The starting design is a nanobody set against a peptidase M23 domain-containing protein from uncultured Candidatus Thioglobus sp., possibly one domain of it. All three binding loops, CDR1, CDR2 and CDR3, touch the target. Every structure and binding effect here is computed, not measured.

Target: MSGKIVKNFSKNHLGLTFKTQSGQSVRAIRDGKVVYSGDKMKSHGKMIIIKHPLGFYSSYTQNQILKVTDGDEVSKGQIIAVTGKTPFYFEMKKFSSPINPLKYLK

Starting nanobody: QVQLQESGGGLVQPGGSLRLSCAASGFTVETAVMGWFRQAPGKEREFVAASASLIKETNYADSVKGRFTISTDNAKNTVYLQMNSLNSGDTAVYYCAATRDLWGNYGDEKKYDYWGQGTQVTVSS

The predicted pose of the binder on its target:
């Protein structure tokens, strides 16, 4: 993910908020399978959730354009969405527990 | 206003089956975590099953795995618990519960923000 992190992971913020410009590419952080691509959760806007090996999930929210659909296989670095005007919000989970994504973004 | 209404409880013989329903209003089942808990007389409420339909995840307590199935009908905004091969240890009040937070421990009752009134399931001796 390119872009400045403007809010870090904490007890009251279970993900990373980025200061992003509209139109930036959003890329999968790892190989995985898209389990959800849509906008049914209004608080998250247009959102992708990817399931990864070993019980990891990643969530890419507040997008302008989604480029993948449920069931798609994705590769690390593959473009999956385009950012909009709302700050991009990224979450990760291992086995149902939220985790700090900074450890896994490199 | 959020409401959860369980139905389908009753008296059943050992080895029998029941299907519980939980109709929801005031929120969308499809984007929630829906859970079933149960409480037998004199015992603490315990986790039975949970579903997060949006991410296609289900969890079951070990004691009901293979016998119970949680499912949802998103068009009816309803979650179900199909209970097969019932035994006397399944006698309890069954509660439907919900949260909009997709993350966290689905077996922790403190995760759930909304609760139904419960429906009694009694497996006859």

Numbering runs sequentially along each chain, not by an antibody scheme. In CDR1, Glu30 and Thr31 meet target Lys40. In CDR2, Leu54 and Ile55 cover a hydrophobic patch formed by target Val35, Tyr36, Met41 and Ile49. In CDR3, Trp103 lies against target Tyr57 and Lys93. Each step makes substitutions in the baseline, the best nanobody so far.

## Step 1

What follows from p.Lys56Ser with p.Arg100Tyr?

The pair is predicted to impair binding, and no reliable pose emerges. Lys56 had hydrogen-bonded to the target's Val35 backbone and paired with its Asp70, while CDR3's Arg100 only grazed target Met41. Serine cannot form that salt bridge, but either substitution could be responsible.

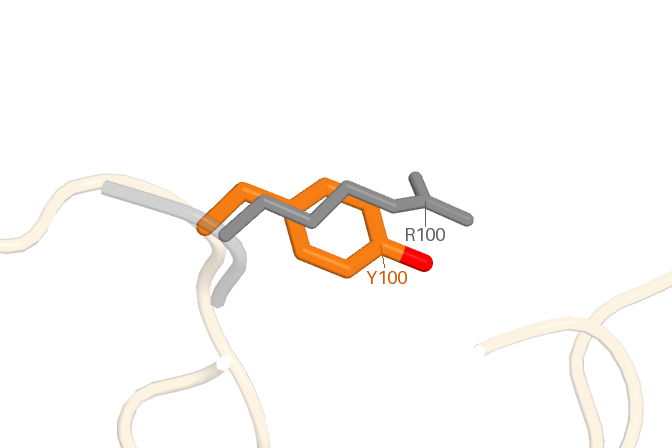
p.Arg100Tyr overlaid on the earlier pose, with no target residue near enough to draw; close-ups show old side chains gray, new ones orange and target residues blue. Here and below, any dashes link polar atoms that lie close in one sampled model; the text follows the consensus of the predictions, so the two can differ.

## Step 2

How do p.Lys56Arg and p.Glu109Lys fare?

The prediction is essentially unchanged, so the baseline stays. Arginine keeps the charge but only brushes target Asp70, losing both lysine bonds. CDR3 position 109 has no steady contact either way, while binder Tyr106 gains packing on target Ser96. Lys56's bonds therefore look dispensable.

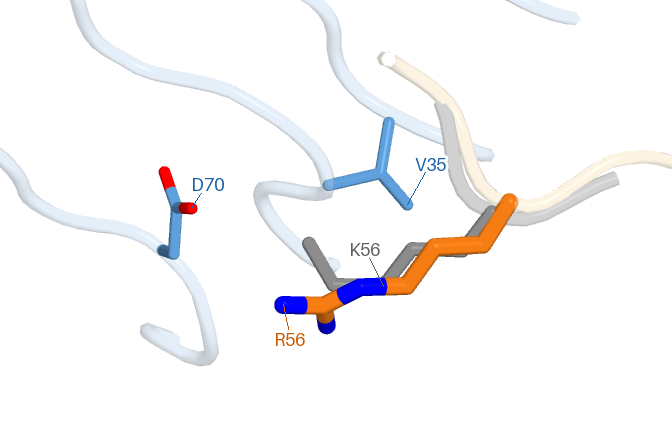
p.Lys56Arg with target Val35 and Asp70.

## Step 3

What do p.Leu54Phe and p.Ile55Thr do?

They are predicted to destabilize the complex, leaving its arrangement uncertain. Leu54 had rested on target Tyr36 and Met41, and Ile55 on Val35 and Ile49. Smaller, polar threonine may cover this patch poorly, though phenylalanine could also contribute.

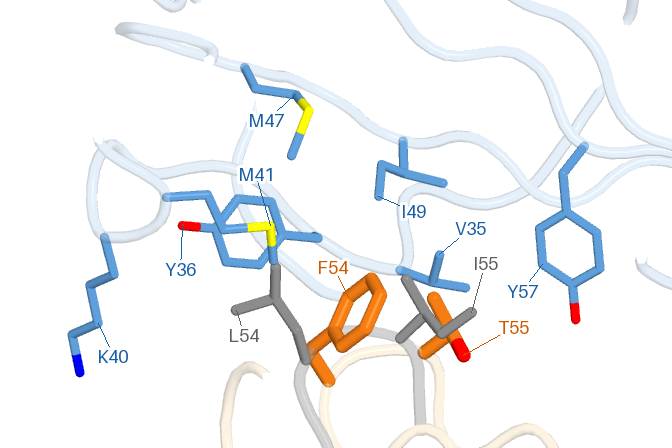
p.Leu54Phe and p.Ile55Thr near target Val35, Tyr36, Met41 and Ile49.

## Step 4

Where do p.Leu54His, p.Ile55Leu and p.Arg100Lys land?

They score below the baseline, without a dependable pose. Histidine brings polarity to the same hydrophobic patch, and leucine branches differently from isoleucine. Either might spoil the fit, and the change at 100 cannot be excluded.

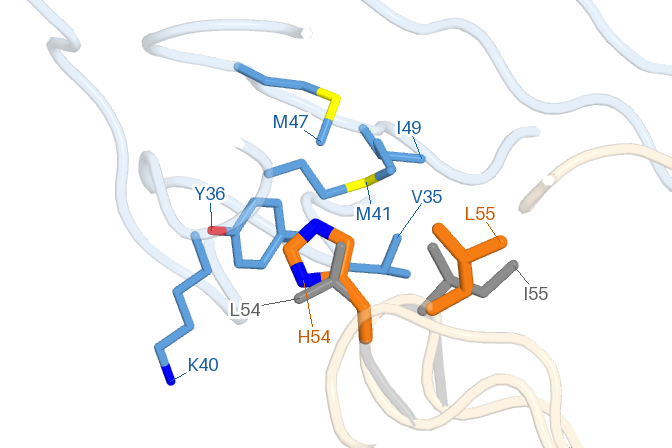
p.Ile55Leu and p.Leu54His overlaid on the earlier pose, near target Val35, Tyr36, Met41 and Ile49.

## Step 5

What comes of p.Leu54Trp, p.Leu102Asp and p.Gly104Gln?

They come out about level in the prediction and are not kept. Trp54 retains leucine's partners and reaches target Ile49, which binder Ile55 leaves. Asp102 nearly loses leucine's contact with target Met41. Gln104 trades glycine's backbone bond to target Ser96 for bonds to the Leu14 and Met92 backbones. Gains and losses may cancel, but position 54 evidently can hold a large ring.

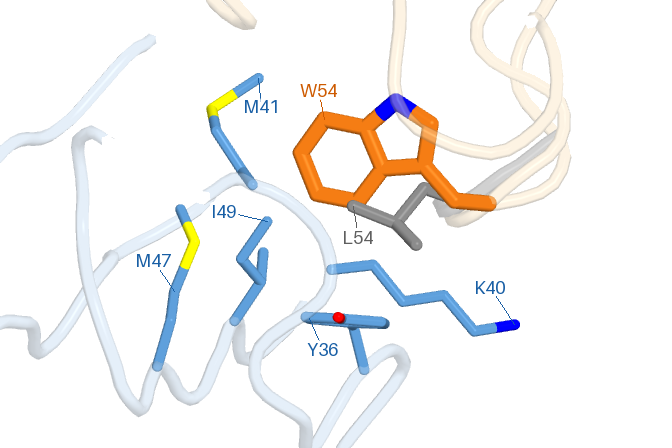
p.Leu54Trp near target Tyr36, Met41 and Ile49.

## Step 6

How about p.Thr31Asp, p.Leu54Tyr and p.Lys56Leu?

The predicted effect is negative, and the binder's placement is unresolved. Thr31 had packed against target Lys40 and Met41, where aspartate may suit the lysine but not the methionine. Leu56 cannot pair with target Asp70. Since tryptophan fitted at 54, tyrosine's size alone is an unlikely cause.

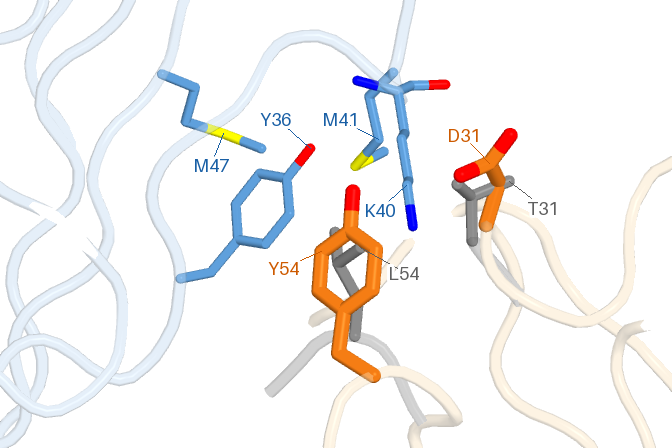
p.Leu54Tyr and p.Thr31Asp overlaid on the earlier pose, near target Tyr36, Lys40 and Met41.

## Step 7

What happens with p.Trp103Phe and p.Gly104Val?

They are predicted to stabilize the complex greatly, and both enter the baseline. Phe103 gives up tryptophan's hydrogen bond to target Glu91 but packs against Tyr57, Ser59, Glu91, Met92 and Lys93. The smaller ring may seat better on these strands. Val104 loses the backbone bond to target Ser96, only skimming it and Pro98, yet may share the credit. The gain comes even though binder Asp101 approaches the like-charged target Glu91 and binder Lys56 loses its hydrogen bond.

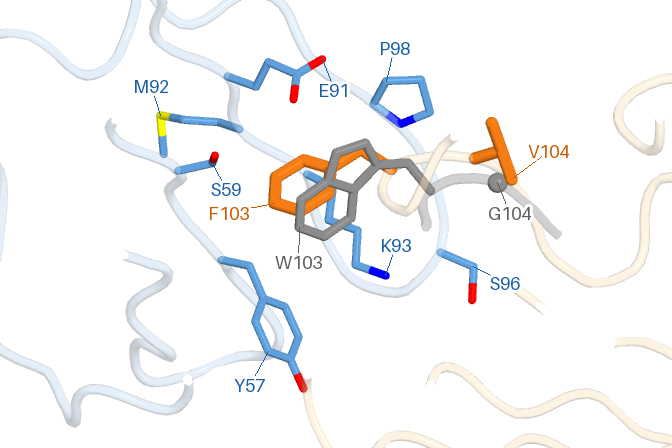
p.Trp103Phe and p.Gly104Val near target Tyr57, Glu91, Lys93 and Ser96.

## Step 8

What is the effect of p.Glu57Asp, p.Tyr106Trp and p.Lys110Asn?

They are predicted to improve binding, and all are carried forward. In CDR2, the shorter Asp57 keeps glutamate's packing on target Tyr57 and salt bridge to Lys93, adding a hydrogen bond to that tyrosine. In CDR3, Trp106 exchanges tyrosine's bond to target Lys93 for packing and a backbone bond with Ser96. Binder Leu102 also loses a backbone bond to Lys93, and position 110 has no steady contact. Either new anchor could explain the gain.

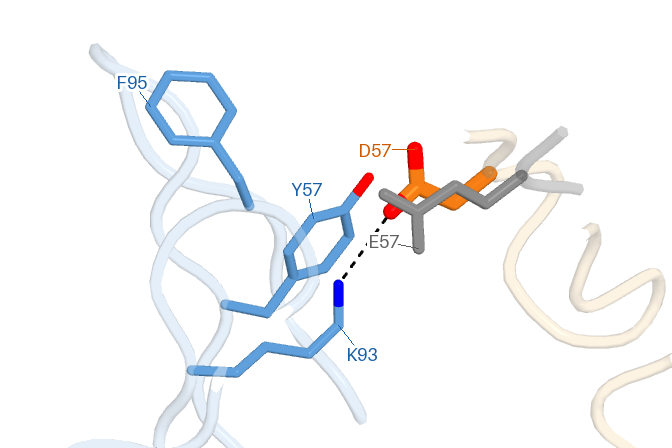
p.Glu57Asp with target Tyr57, Lys93 and Phe95.

## Step 9

How do p.Phe103Arg and p.Trp106Tyr compare?

They come out far behind in the prediction, with no trustworthy pose. Arginine replaces a well-packed ring with a positive charge near target Lys93. That seems the likelier problem, since earlier baselines accommodated Tyr106.

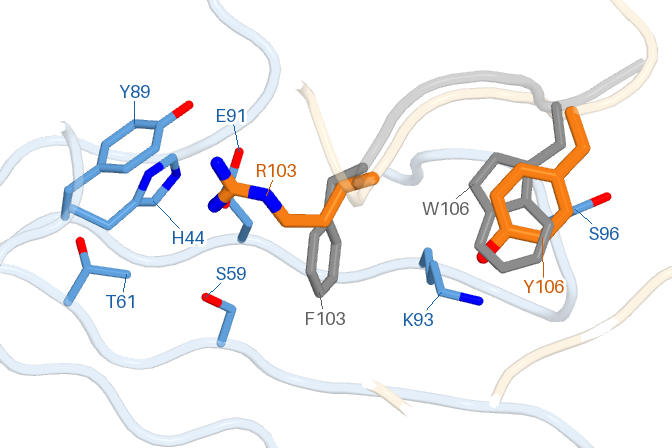
p.Phe103Arg and p.Trp106Tyr overlaid on the earlier pose, near target Ser59, Glu91, Lys93 and Ser96.

## Step 10

What results from p.Glu30Ser with p.Asn105Leu?

The predicted effect is strongly negative, and no clear pose forms. Serine removes the salt bridge to target Lys40. CDR3's Asn105 had lightly touched the target's Ser96–Pro98 loop, whose polar serines may suit leucine poorly.

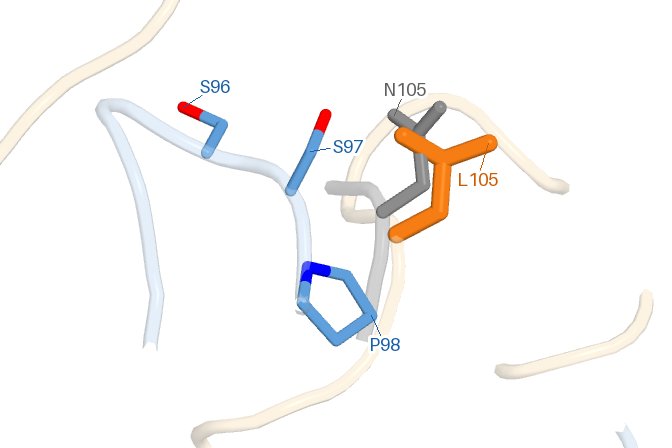
p.Asn105Leu beside target Ser96, Ser97 and Pro98.

## Step 11

Where do p.Ile55Glu and p.Phe103Trp leave the design?

It scores far below the baseline and cannot be placed reliably. Glutamate puts a charge where isoleucine lay against target Val35, Ile49 and Tyr57, which is probably costly. Restoring tryptophan may also undo phenylalanine's close fit.

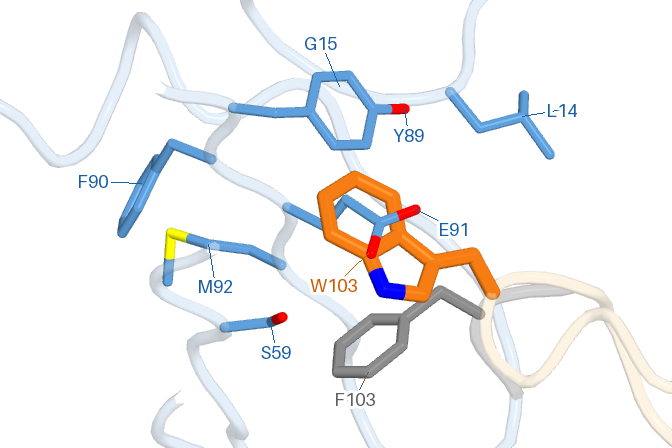
p.Phe103Trp overlaid on the earlier pose, near target Ser59, Glu91 and Met92.

## Step 12

What do p.Glu30Arg, p.Thr31Glu and p.Leu102Ile bring?

They are predicted to impair binding severely, leaving the pose in doubt. Arg30 could repel target Lys40, glutamate's former partner. Glu31 and Ile102 both alter side chains that rested on target Met41, so the causes cannot be separated.

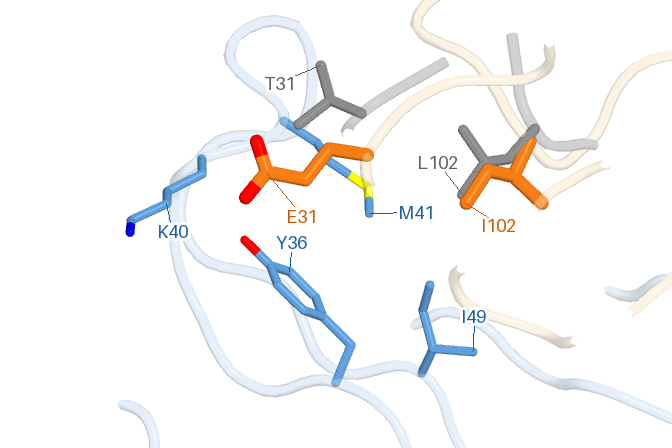
p.Leu102Ile and p.Thr31Glu near target Tyr36, Lys40 and Met41.

## Step 13

How does the design respond to p.Leu54Ile and p.Asn105Glu?

It comes out behind in the prediction. Ile54 keeps leucine's contacts with target Tyr36 and Met41, and Glu105 turns a glancing touch into packing and a hydrogen bond with target Ser97. These contacts do not explain the decline.

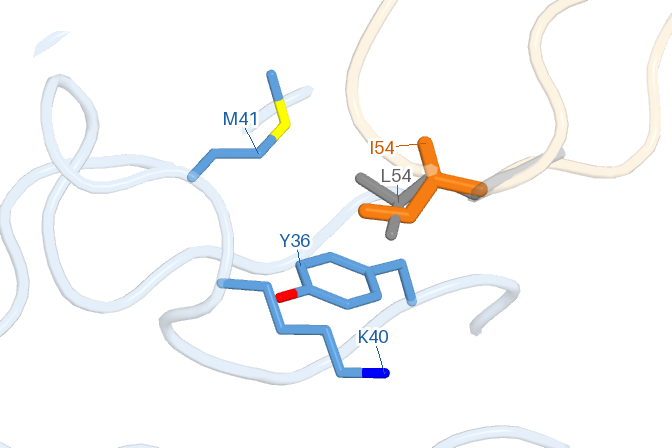
p.Leu54Ile with target Tyr36, Lys40 and Met41.

## Step 14

What about p.Glu30Asn, p.Asp57Glu and p.Phe103Asn?

They are predicted to destabilize the complex sharply, and no convincing pose remains. Asn30 lacks the charge to pair with target Lys40, and Glu57 restores a side chain that lacked the hydrogen bond to target Tyr57. Small, polar Asn103 probably cannot replace the ring's broad packing.

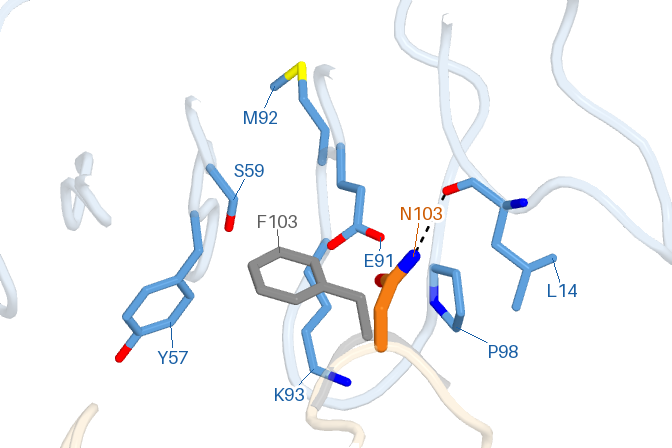
p.Phe103Asn near target Tyr57, Glu91, Met92 and Lys93.

## Step 15

How do p.Leu54Pro, p.Ile55Tyr and p.Asp57Glu perform?

They score well below the baseline by a large margin, with the binding arrangement unsettled. Proline restricts the CDR2 backbone, and tyrosine may crowd target Val35 and Ile49. Glu57 was tolerated earlier, so it seems the lesser suspect.

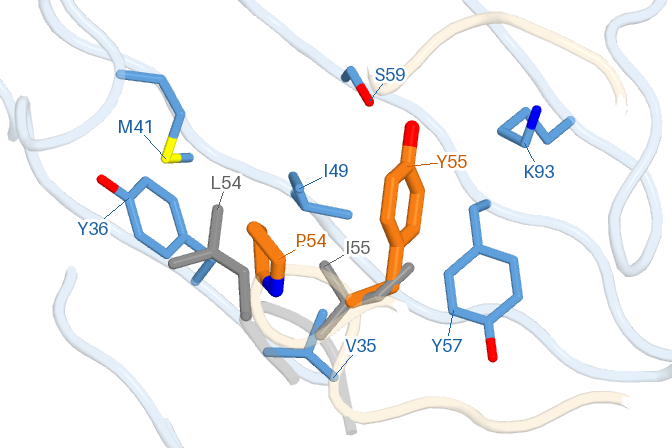
p.Ile55Tyr and p.Leu54Pro near target Val35, Tyr36, Met41 and Ile49.

## Step 16

What follows from p.Leu54Gly and p.Asn105Leu?

The predicted effect is heavily negative, without a credible pose. Glycine leaves no side chain to cover target Tyr36 and Met41. Leu105 also appeared in step 10's large decline, but neither step isolates it.

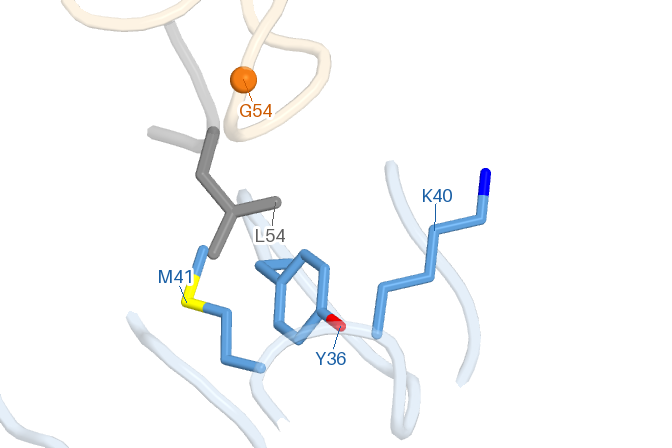
p.Leu54Gly beside target Tyr36, Lys40 and Met41.

## Step 17

What do p.Glu109Lys and p.Lys111Ser do?

They come out ahead in the prediction and join the baseline. Neither CDR3 position steadily touches the target before or after, so contacts offer no explanation. An effect on loop shape or charge distribution is possible. Lys109 brought no net gain with a different partner in step 2.

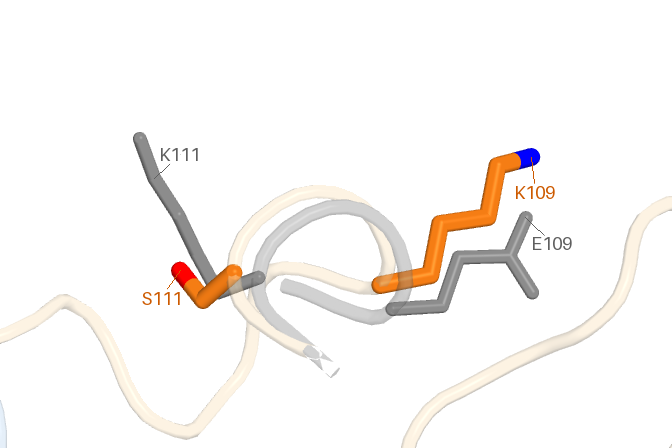
p.Lys111Ser and p.Glu109Lys, with no target residue near enough to draw.

## The resulting design

The best design combines the substitutions of steps 7, 8 and 17. It is predicted to bind far better than the start, with a confidently modelled interface.

Final nanobody: QVQLQESGGGLVQPGGSLRLSCAASGFTVETAVMGWFRQAPGKEREFVAASASLIKDTNYADSVKGRFTISTDNAKNTVYLQMNSLNSGDTAVYYCAATRDLFVNWGDKNSYDYWGQGTQVTVSS

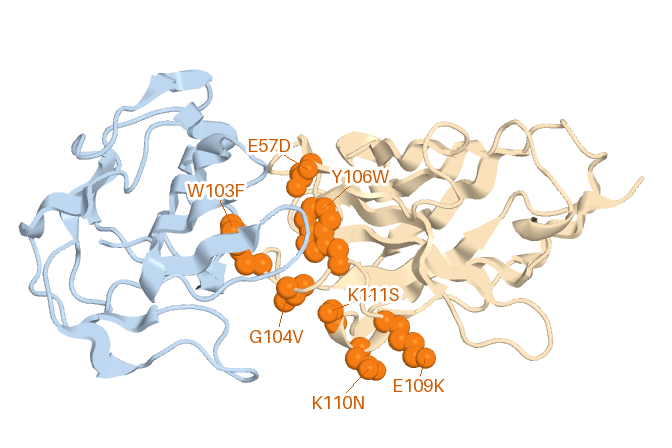
The final complex, with the target pale blue, the binder pale orange and side chains that differ from the start as orange spheres.

## What this target wants

The predictions favor a compact aromatic ring at binder position 103, with phenylalanine spanning the target strands around Tyr57 and Glu91–Lys93. Beside it, Val104 packs on target Leu14. They also favor hydrophobic side chains at 54, 55 and 102, with Thr31, covering the patch from target Val35 to Met41 and Ile49.

Acidic residues suit the target's lysines: binder Glu30 pairs with Lys40, and binder Asp57 with Lys93. Target Ser96 is held by the backbone and ring of binder Trp106 and a hydrogen bond from binder Asn59.

The predictions argue against polar or charged replacements at 55 and 103, removing the acid at 30, glycine or proline at 54, and leucine or glutamate at 105. Substitutions always came in groups, so these preferences are inferences, and an added contact alone does not ensure better predicted binding.